The starting design is a 94-residue minibinder that lays its second and third helices against a BolA-like protein from Aconoidasida.

Target sequence: MMALVEEKIRSALSPSILRLVDKSGGCGASFEAVIVSTMFEGKSLIDRHRLVNAAIAEEMSTIHAFSMKCHTPKEWEEKNKSQ

Starting binder sequence: NKAKRYKKKLDKITKKVEKVIKKKTKKKIKKFLKSRLKAIKKTINEDIEYSNMTKKELKELLKYQLKFMLKIPGMEFLYKEFEKIVNKELDKLN

Predicted complex (target, then binder):
């Protein structure tokens, strides 16, 4: 499950950063994701969520929980720079 | 302190949605929807933190995510009640 979810996100969004964590102890039921991609540029938060959900639509039917952070590279740099 | 007010409201909304889930769903589906609701709360809290989100954007995003979590056969009927909760609570927010 995790490898497939990672592969589909990479294929669909070409992220510069992808951090995917299985929160269910390896059962593939719950994930947390940080996704940094140029494909989020100019997109509203809801449209960013739609892109991710579409990329893993088949897997979403069996995943219990999937939380996500969707950033552009510029947003990610600004967040780190402020620290 | 807009972000704190929005996060407080989100917490209240998710607690009310959870009560509806507990009342109207059975053990297995209840656990499943509670997990999805927890993920929605975490995701939107992060969105609030890193963006200057408007009330309209919060309302639209929350409705989208609550509808998406109910893409389970037989569960779509809950959305109207969730929508009412979202509208009522966010209408109270200045």
């Amino acid at each position: 499950m995790m490898a497939l979810v990672e592969e589909k996100i990479r294929s669909a969004l070409s992220p510069s950063i992808l951090r995917l964590v299985d929160k269910s102890g390896g059962c593939g039921a719950s994930f947390e994701a940080v996704i940094v991609s140029t494909m989020f540029e100019g997109k509203s938060l809801i449209d960013r969520h739609r892109l991710v959900n579409a990329a893993i639509a088949e897997e979403m039917s069996t995943i219990h929980a999937f939380s996500m952070k969707c950033h552009t590279p510029k947003e990610w740099e600004e967040k780190n720079k402020s620290q | 302190n807009k972000a704190k007010r929005y996060k407080k409201k989100l917490d209240k909304i998710t607690k009310k949605v959870e009560k509806v889930i507990k009342k109207k769903t059975k053990k297995k589906i209840k656990k499943f929807l509670k997990s999805r609701l927890k993920a929605i709360k975490k995701t939107i809290n992060e969105d609030i933190e890193y963006s200057n989100m408007t009330k309209k954007e919060l309302k639209e995003l929350l409705k989208y995510q609550l509808k998406f979590m109910l893409k389970i056969p037989g569960m779509e009927f809950l959305y109207k009640e969730f929508e009412k909760i979202v509208n009522k609570e966010l209408d109270k927010l200045n």

The binder's helix 2 runs along the target's H64 loop and the strand from A65 to H71. Helix 3 rests on the target helix bearing I46, H49, R50 and N53. All structures and effects described here come from computation rather than experiment. Substitutions are always in the binder.

## Step 1: T43, L61, F68

Do T43->I, L61->R and F68->V strengthen binding? T43 hydrogen-bonds to the target's M68 backbone, L61 packs against its I46 and H49, and F68 against its N53 and M60.

No, predicted binding is far weaker, and no reliable pose emerges. Losing a hydrogen-bonding group, charging a nonpolar contact and shrinking a ring could each contribute.

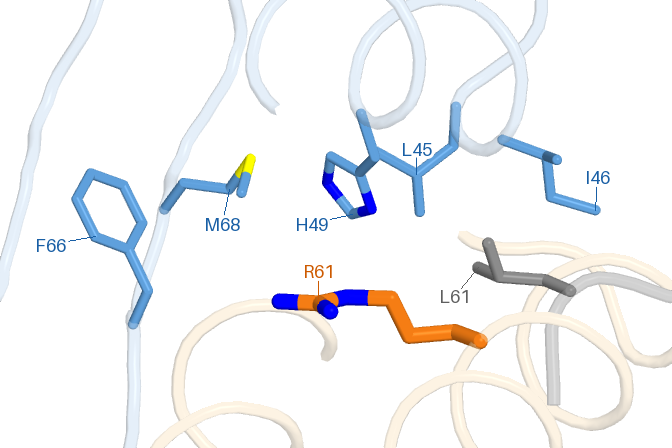
L61->R near target L45, I46 and H49, with the old side chain gray, the new one orange and target residues blue. Throughout, dashed lines are the polar contacts of just the one model drawn; only those that persist from model to model count as bonds in the text.

## Step 2: Y50, F68

Are Y50->D and F68->L a gain or a loss? Y50 touches the target's H71 and hydrogen-bonds to its C70 backbone, while F68 covers target N53 and M60.

Seemingly neither, as predicted binding is about the same, and the starting design stays. D50 keeps target H71 and forms a salt bridge with target K79, while L68 loses target M60. A gain and a loss may cancel.

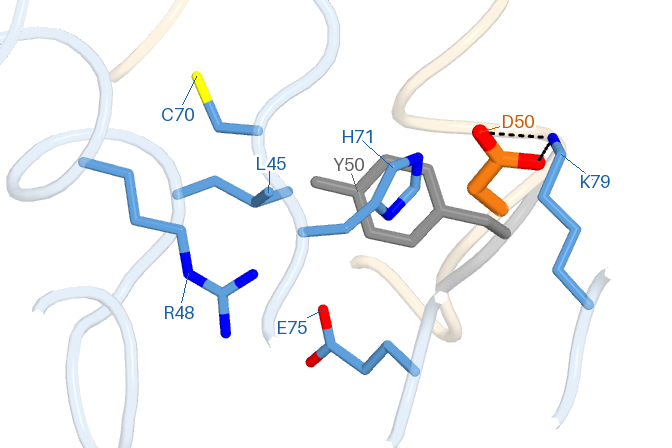
Y50->D near target C70, H71 and K79.

## Step 3: E60, L61

Do E60->N and L61->R make a stronger binder, a weaker one, or no change? E60 grazes target I46, and L61 sits against target I46 and H49.

A much weaker one is predicted, with no dependable placement. Arginine at 61 recurs from step 1, which suggests that this patch resists charge.

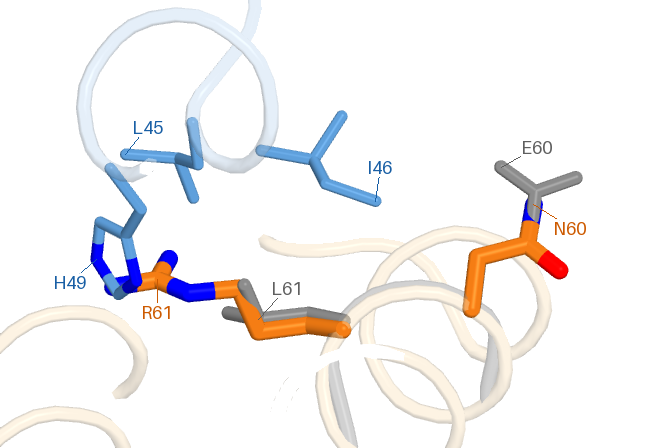
L61->R and E60->N, overlaid on the earlier pose, near target L45, I46 and H49.

## Step 4: S35, K42, E60, Y64

Do S35->Y, K42->Y, E60->F and Y64->W enhance affinity? S35 touches target H64, K42 forms a salt bridge with target E32, and E60 brushes target I46. Y64 lies on target I46 and R50 and hydrogen-bonds to N53.

No, predicted affinity is diminished and the pose is uncertain. The large rings may crowd the interface, and tyrosine cannot replace the lysine's charge.

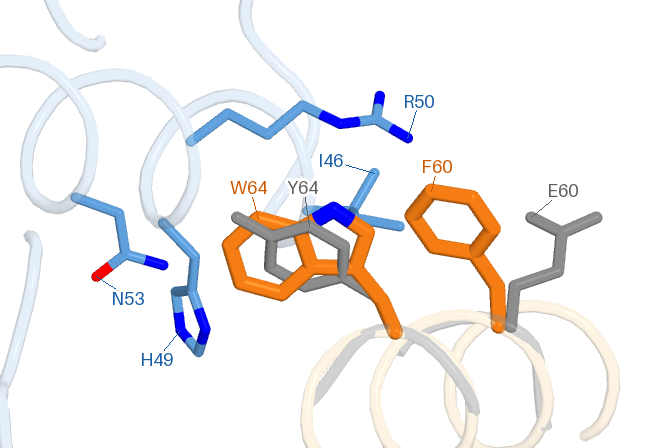
Y64->W and E60->F, overlaid on the earlier pose, near target I46, R50 and N53.

## Step 5: F32, A39, E46, L61

Do F32->H, A39->K, E46->K and L61->E disrupt association? F32 touches target H64, A39 touches target A65, E46 pairs with target K69, and L61 meets target I46 and H49.

Yes, predicted association suffers badly, leaving no trustworthy pose. K46 would face a like charge, and E61 would put an acid on a nonpolar patch.

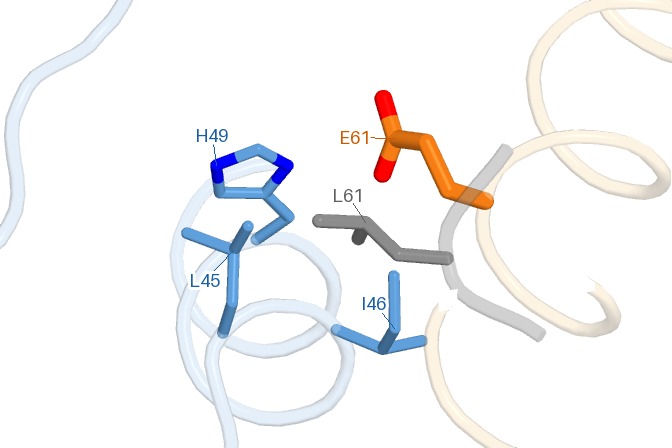
L61->E near target L45, I46 and H49.

## Step 6: F32, S35, K42, D47

Do F32->Y, S35->D, K42->E and D47->Q strengthen binding? F32 and S35 touch target H64, K42 pairs with target E32, and D47 touches target L45 and hydrogen-bonds to H49.

No, predicted binding gets weaker, without a settled pose. Repulsion between the new E42 and target E32 is one plausible cause.

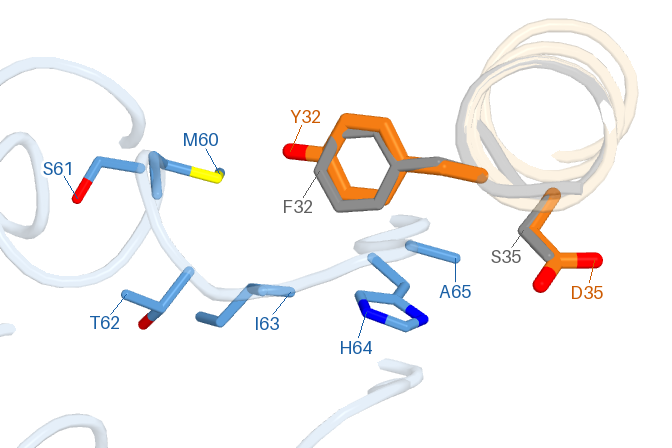
F32->Y and S35->D, overlaid on the earlier pose, near target I63, H64 and A65.

## Step 7: E46, Y64

Are E46->G and Y64->D a gain or a loss? E46 forms a salt bridge with target K69, and Y64 contacts target I46, R50 and N53.

Seemingly a gain in predicted binding, and this becomes the best design so far. G46 has no lasting contact, but D64 forms a salt bridge with target R50. Binder L61 also reaches target L45, and binder M69 reaches target M60. The smaller acid may let helix 3 settle closer, though neither substitution is tested alone.

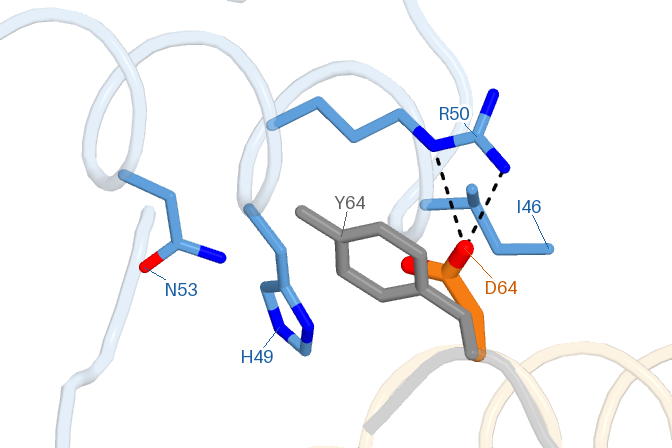
Y64->D near target I46, R50 and N53.

## Step 8: I29, Y50, K67

Do I29->A, Y50->D and K67->E make a stronger binder, a weaker one, or no change? I29 and K67 have no steady target contact. Y50 now lies against target H71 and K79, hydrogen-bonding to the lysine.

A stronger one is predicted, and all three carry forward. D50 keeps target H71 and forms a salt bridge with target K79, while A29 and E67 stay out of contact. The charge pair may help, here without step 2's leucine at 68, but the other substitutions could act indirectly.

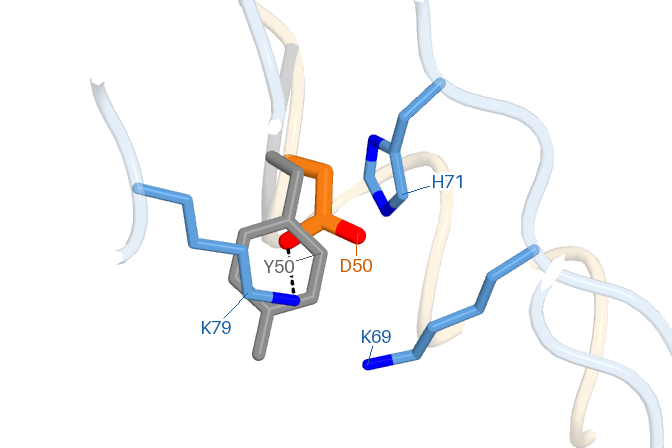
Y50->D near target K69, H71 and K79.

## Step 9: D50, M53, L61, M69

Do D50->L, M53->F, L61->A and M69->D enhance affinity over the best design so far? D50 pairs with target K79, M53 grazes target L45, L61 covers target L45, I46 and H49, and M69 touches target M60.

No, predicted affinity falls sharply, and the binder has no clear placement. Removing a salt bridge along with nonpolar packing probably costs too much.

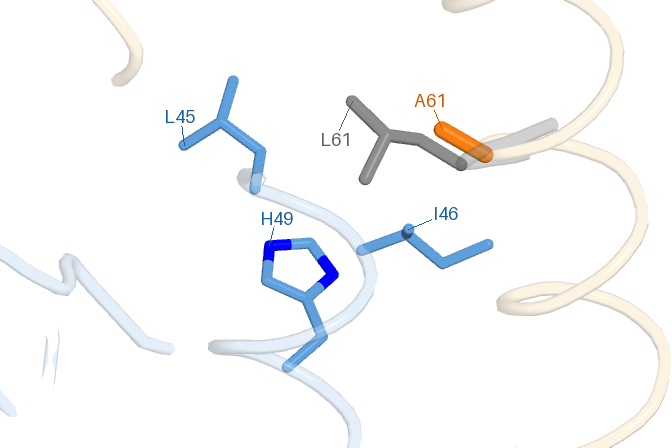
L61->A, overlaid on the earlier pose, near target L45, I46 and H49.

## Step 10: R36, K42, T43, Q65

Do R36->H, K42->H, T43->D and Q65->D disrupt association? R36 hydrogen-bonds to the target backbone at M60, I63 and H64, and T43 does so at M68. K42 pairs with target E32, and Q65 hydrogen-bonds to target H49.

Yes, severe disruption is predicted, with no reliable pose. Histidine probably lacks the reach and charge to replace arginine or lysine, and D43 may sit poorly beside the target backbone.

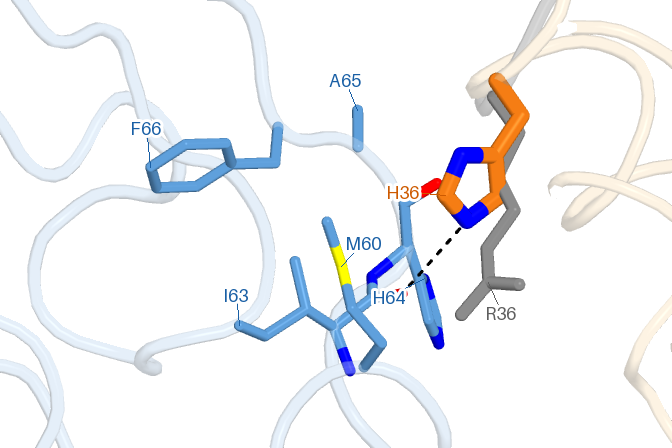
R36->H near target M60, I63 and H64.

## Step 11: T54, E60

Do T54->S and E60->R strengthen binding? T54 lies in a loop without steady target contact, and E60 only brushes target I46.

No, predicted binding gets weaker. S54 and R60 sit much as their predecessors do, while binder M69 loses target M60. The contacts at the substituted positions do not explain the drop.

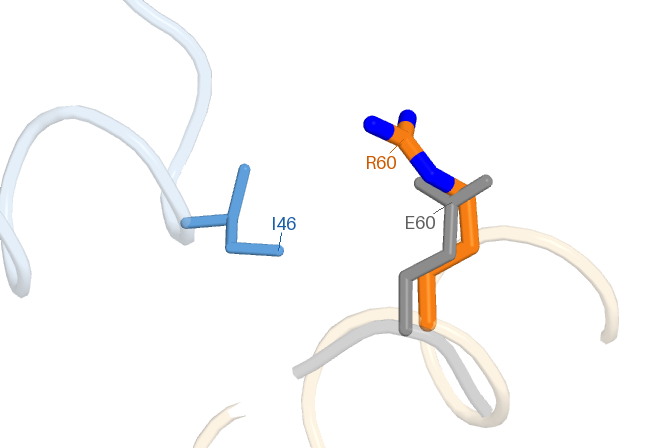
E60->R near target I46.

## Step 12: F32, D50, Q65, F68

Are F32->H, D50->Q, Q65->E and F68->L a gain or a loss? On the target, F32 touches H64, D50 pairs with K79, Q65 hydrogen-bonds to H49, and F68 covers N53 and M60.

Seemingly a loss in predicted binding. H32 and E65 keep their partners, and Q50 trades the salt bridge for hydrogen bonds to target E75 and the C70 backbone. Binder L68 and M69 both lose target M60, and L61 loses target L45. Looser helix 3 packing and the missing charge pair are likely contributors.

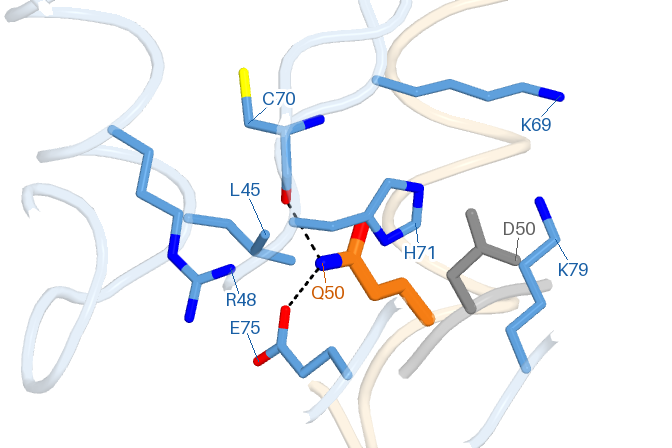
D50->Q near target C70, H71, E75 and K79.

## Step 13: A39, K42, D50, E60

Do A39->L, K42->S, D50->N and E60->P make a stronger binder, a weaker one, or no change? On the target, A39 touches A65 and S67, K42 pairs with E32, D50 pairs with K79, and E60 grazes I46.

A far weaker one is predicted, and its pose is unresolved. Charges needed for salt bridges disappear, leucine may crowd the target strand, and proline could distort helix 3.

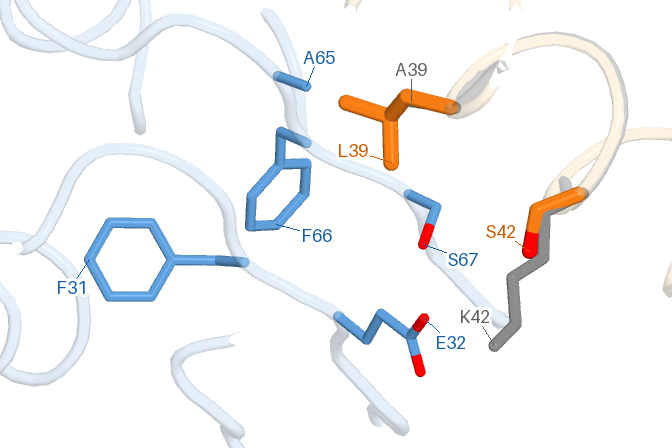
A39->L and K42->S, overlaid on the earlier pose, near target E32, A65 and S67.

## Step 14: A39, L61, D64, M69

Do A39->H, L61->I, D64->G and M69->L enhance affinity? On the target, A39 touches A65 and S67, L61 covers L45, I46 and H49, D64 pairs with R50, and M69 meets M60.

No, predicted affinity is greatly diminished, with no convincing pose. Histidine may be too bulky at 39, while glycine removes a salt bridge and may loosen the helix.

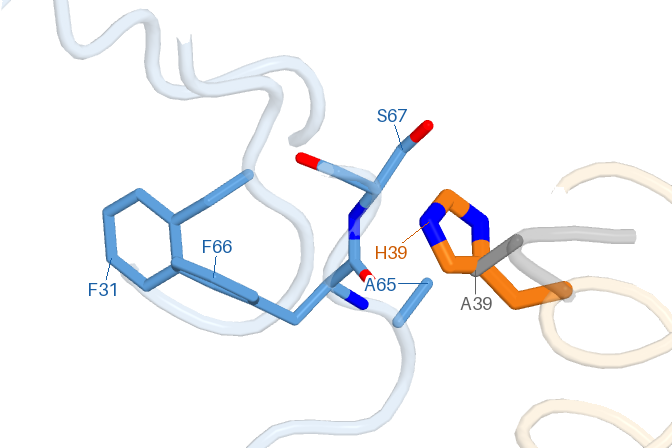
A39->H near target A65, F66 and S67.

## Step 15: V17, F32, L61, Y79

Do V17->I, F32->I, L61->I and Y79->F disrupt association? V17 and Y79 have no steady target contact. F32 touches target H64, and L61 covers target L45, I46 and H49.

No, predicted association is promoted, giving a new best design so far. I32 and I61 keep the same partners, and I17 and F79 remain out of contact. Binder R36 gains target A65, F68 gains target A57, and Q65 shifts its hydrogen bond from target H49 to N53. Subtle repacking may be responsible. Since I61 is tolerated here, step 14's loss probably arises from its other substitutions.

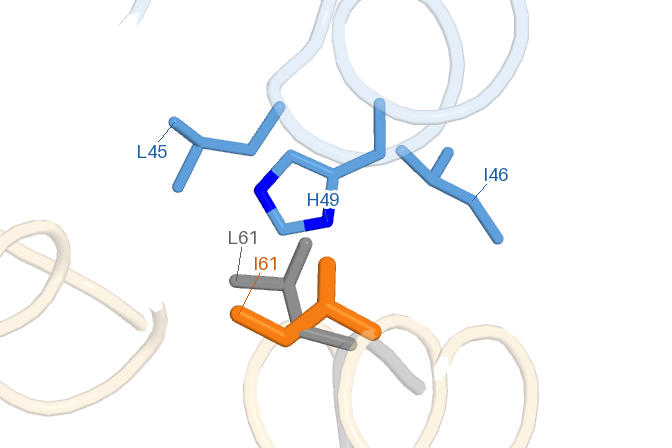
L61->I near target L45, I46 and H49.

## Step 16: S35, D47, M53, F68

Do S35->L, D47->L, M53->A and F68->R strengthen binding? S35 grazes target A65, and M53 grazes target L45. D47 touches target L45 and hydrogen-bonds to H49, while F68 covers target N53, A57 and M60.

No, predicted binding gets much weaker. L35 and A53 make only glancing contact, and L47 packs but cannot hydrogen-bond. R68 loses target A57 and M60 and approaches the like charge of target R50. That repulsion and the lost contacts probably outweigh some new packing elsewhere.

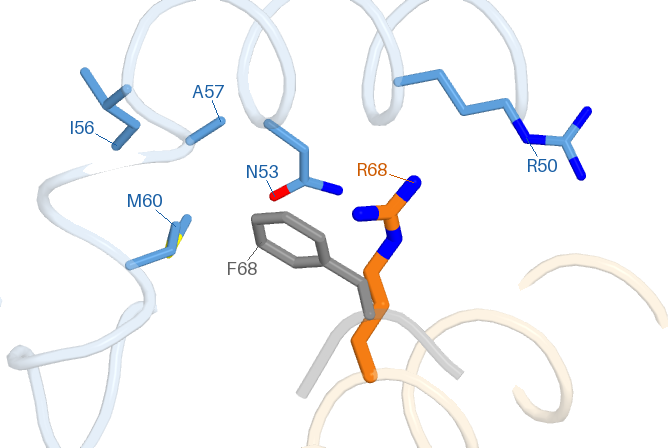
F68->R near target R50, N53, A57 and M60.

## Step 17: G46, E60, E67, F68

Are G46->D, E60->R, E67->K and F68->E a gain or a loss? G46 and E67 lack steady target contacts, E60 brushes target I46, and F68 covers target N53, A57 and M60.

Seemingly a large loss in predicted binding. D46 touches target K69, R60 packs against target I46, and K67 stays clear, but E68 merely skims target N53. Binder K42 also loses its salt bridge. With step 16, this suggests that neither charge replaces the ring at 68.

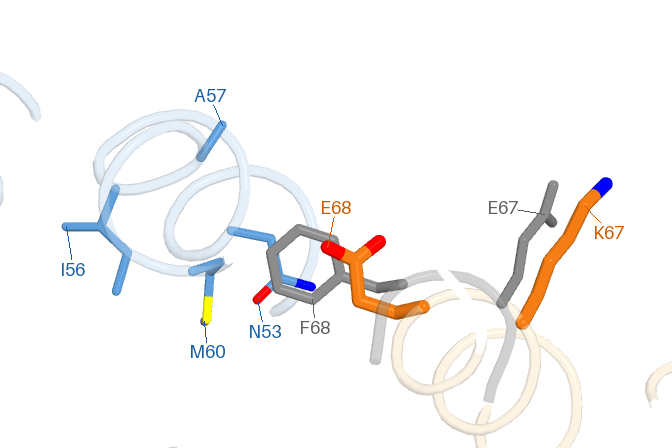
F68->E and E67->K near target N53, A57 and M60.

## Step 18: K42, D47, E57, M69

Do K42->A, D47->N, E57->R and M69->Q make a stronger binder, a weaker one, or no change? K42 pairs with target E32, though near the like charge of target K23. D47 contacts target L45 and H49, E57 has no steady partner, and M69 touches target M60 and A65.

A far weaker one is predicted. A42 only grazes target S67, N47 keeps the old contacts, and R57 adds none. Q69 keeps target M60 and hydrogen-bonds to the target's F66 backbone, but binder I61 loses target L45 and H49. The missing salt bridge and looser packing may explain the fall.

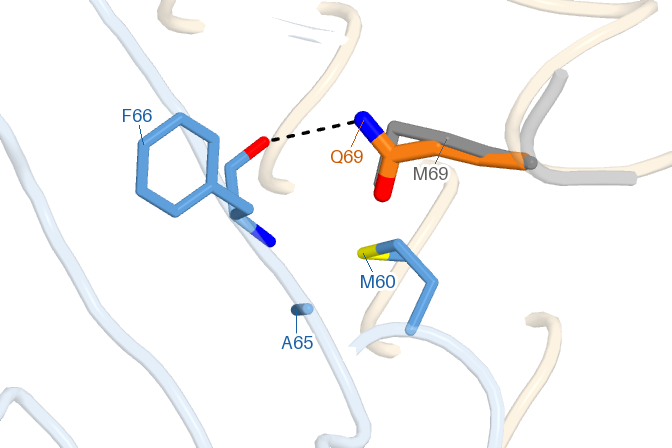
M69->Q near target M60, A65 and F66.

## What the target wants

The overall best design comes from step 15 and carries the substitutions of steps 7, 8 and 15. It is predicted to bind far better than the start, with a confidently modelled interface.

Final binder sequence: NKAKRYKKKLDKITKKIEKVIKKKTKKKAKKILKSRLKAIKKTINGDIEDSNMTKKELKEILKDQLEFMLKIPGMEFLFKEFEKIVNKELDKLN

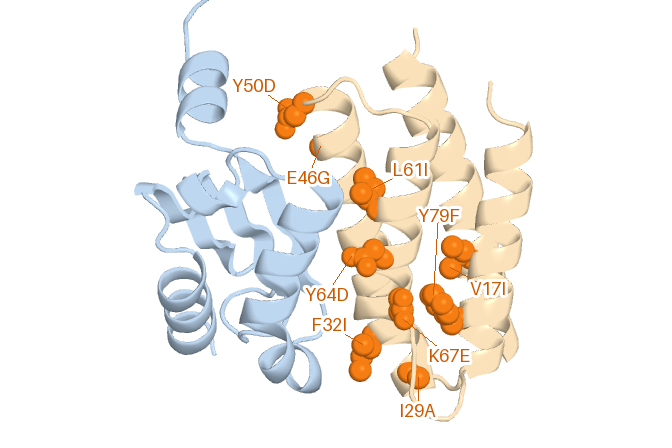
The whole final complex, with the target pale blue, the binder pale orange and side chains that differ from the start as orange spheres.

The predictions favor nonpolar packing from helix 3: isoleucine or leucine at binder 61 against target L45, I46 and H49, phenylalanine at 68 over target N53, A57 and M60, and methionine at 69 beside target M60 and A65. Around this they favor complementary charges, with binder K42 facing target E32, D50 facing target K79, and D64 facing target R50.

Binder R36 and T43 supply hydrogen bonds to the target backbone, while D47 and Q65 bond to target H49 and N53. Binder 39 appears to need a small side chain against the target strand, and 32 accepts a nonpolar one beside target H64.

The predictions argue against charge at binder 61 or 68, bulk at 39, and removing the charges at 42, 50 or 64. Because substitutions always come in groups, these preferences are inferences and not isolated effects.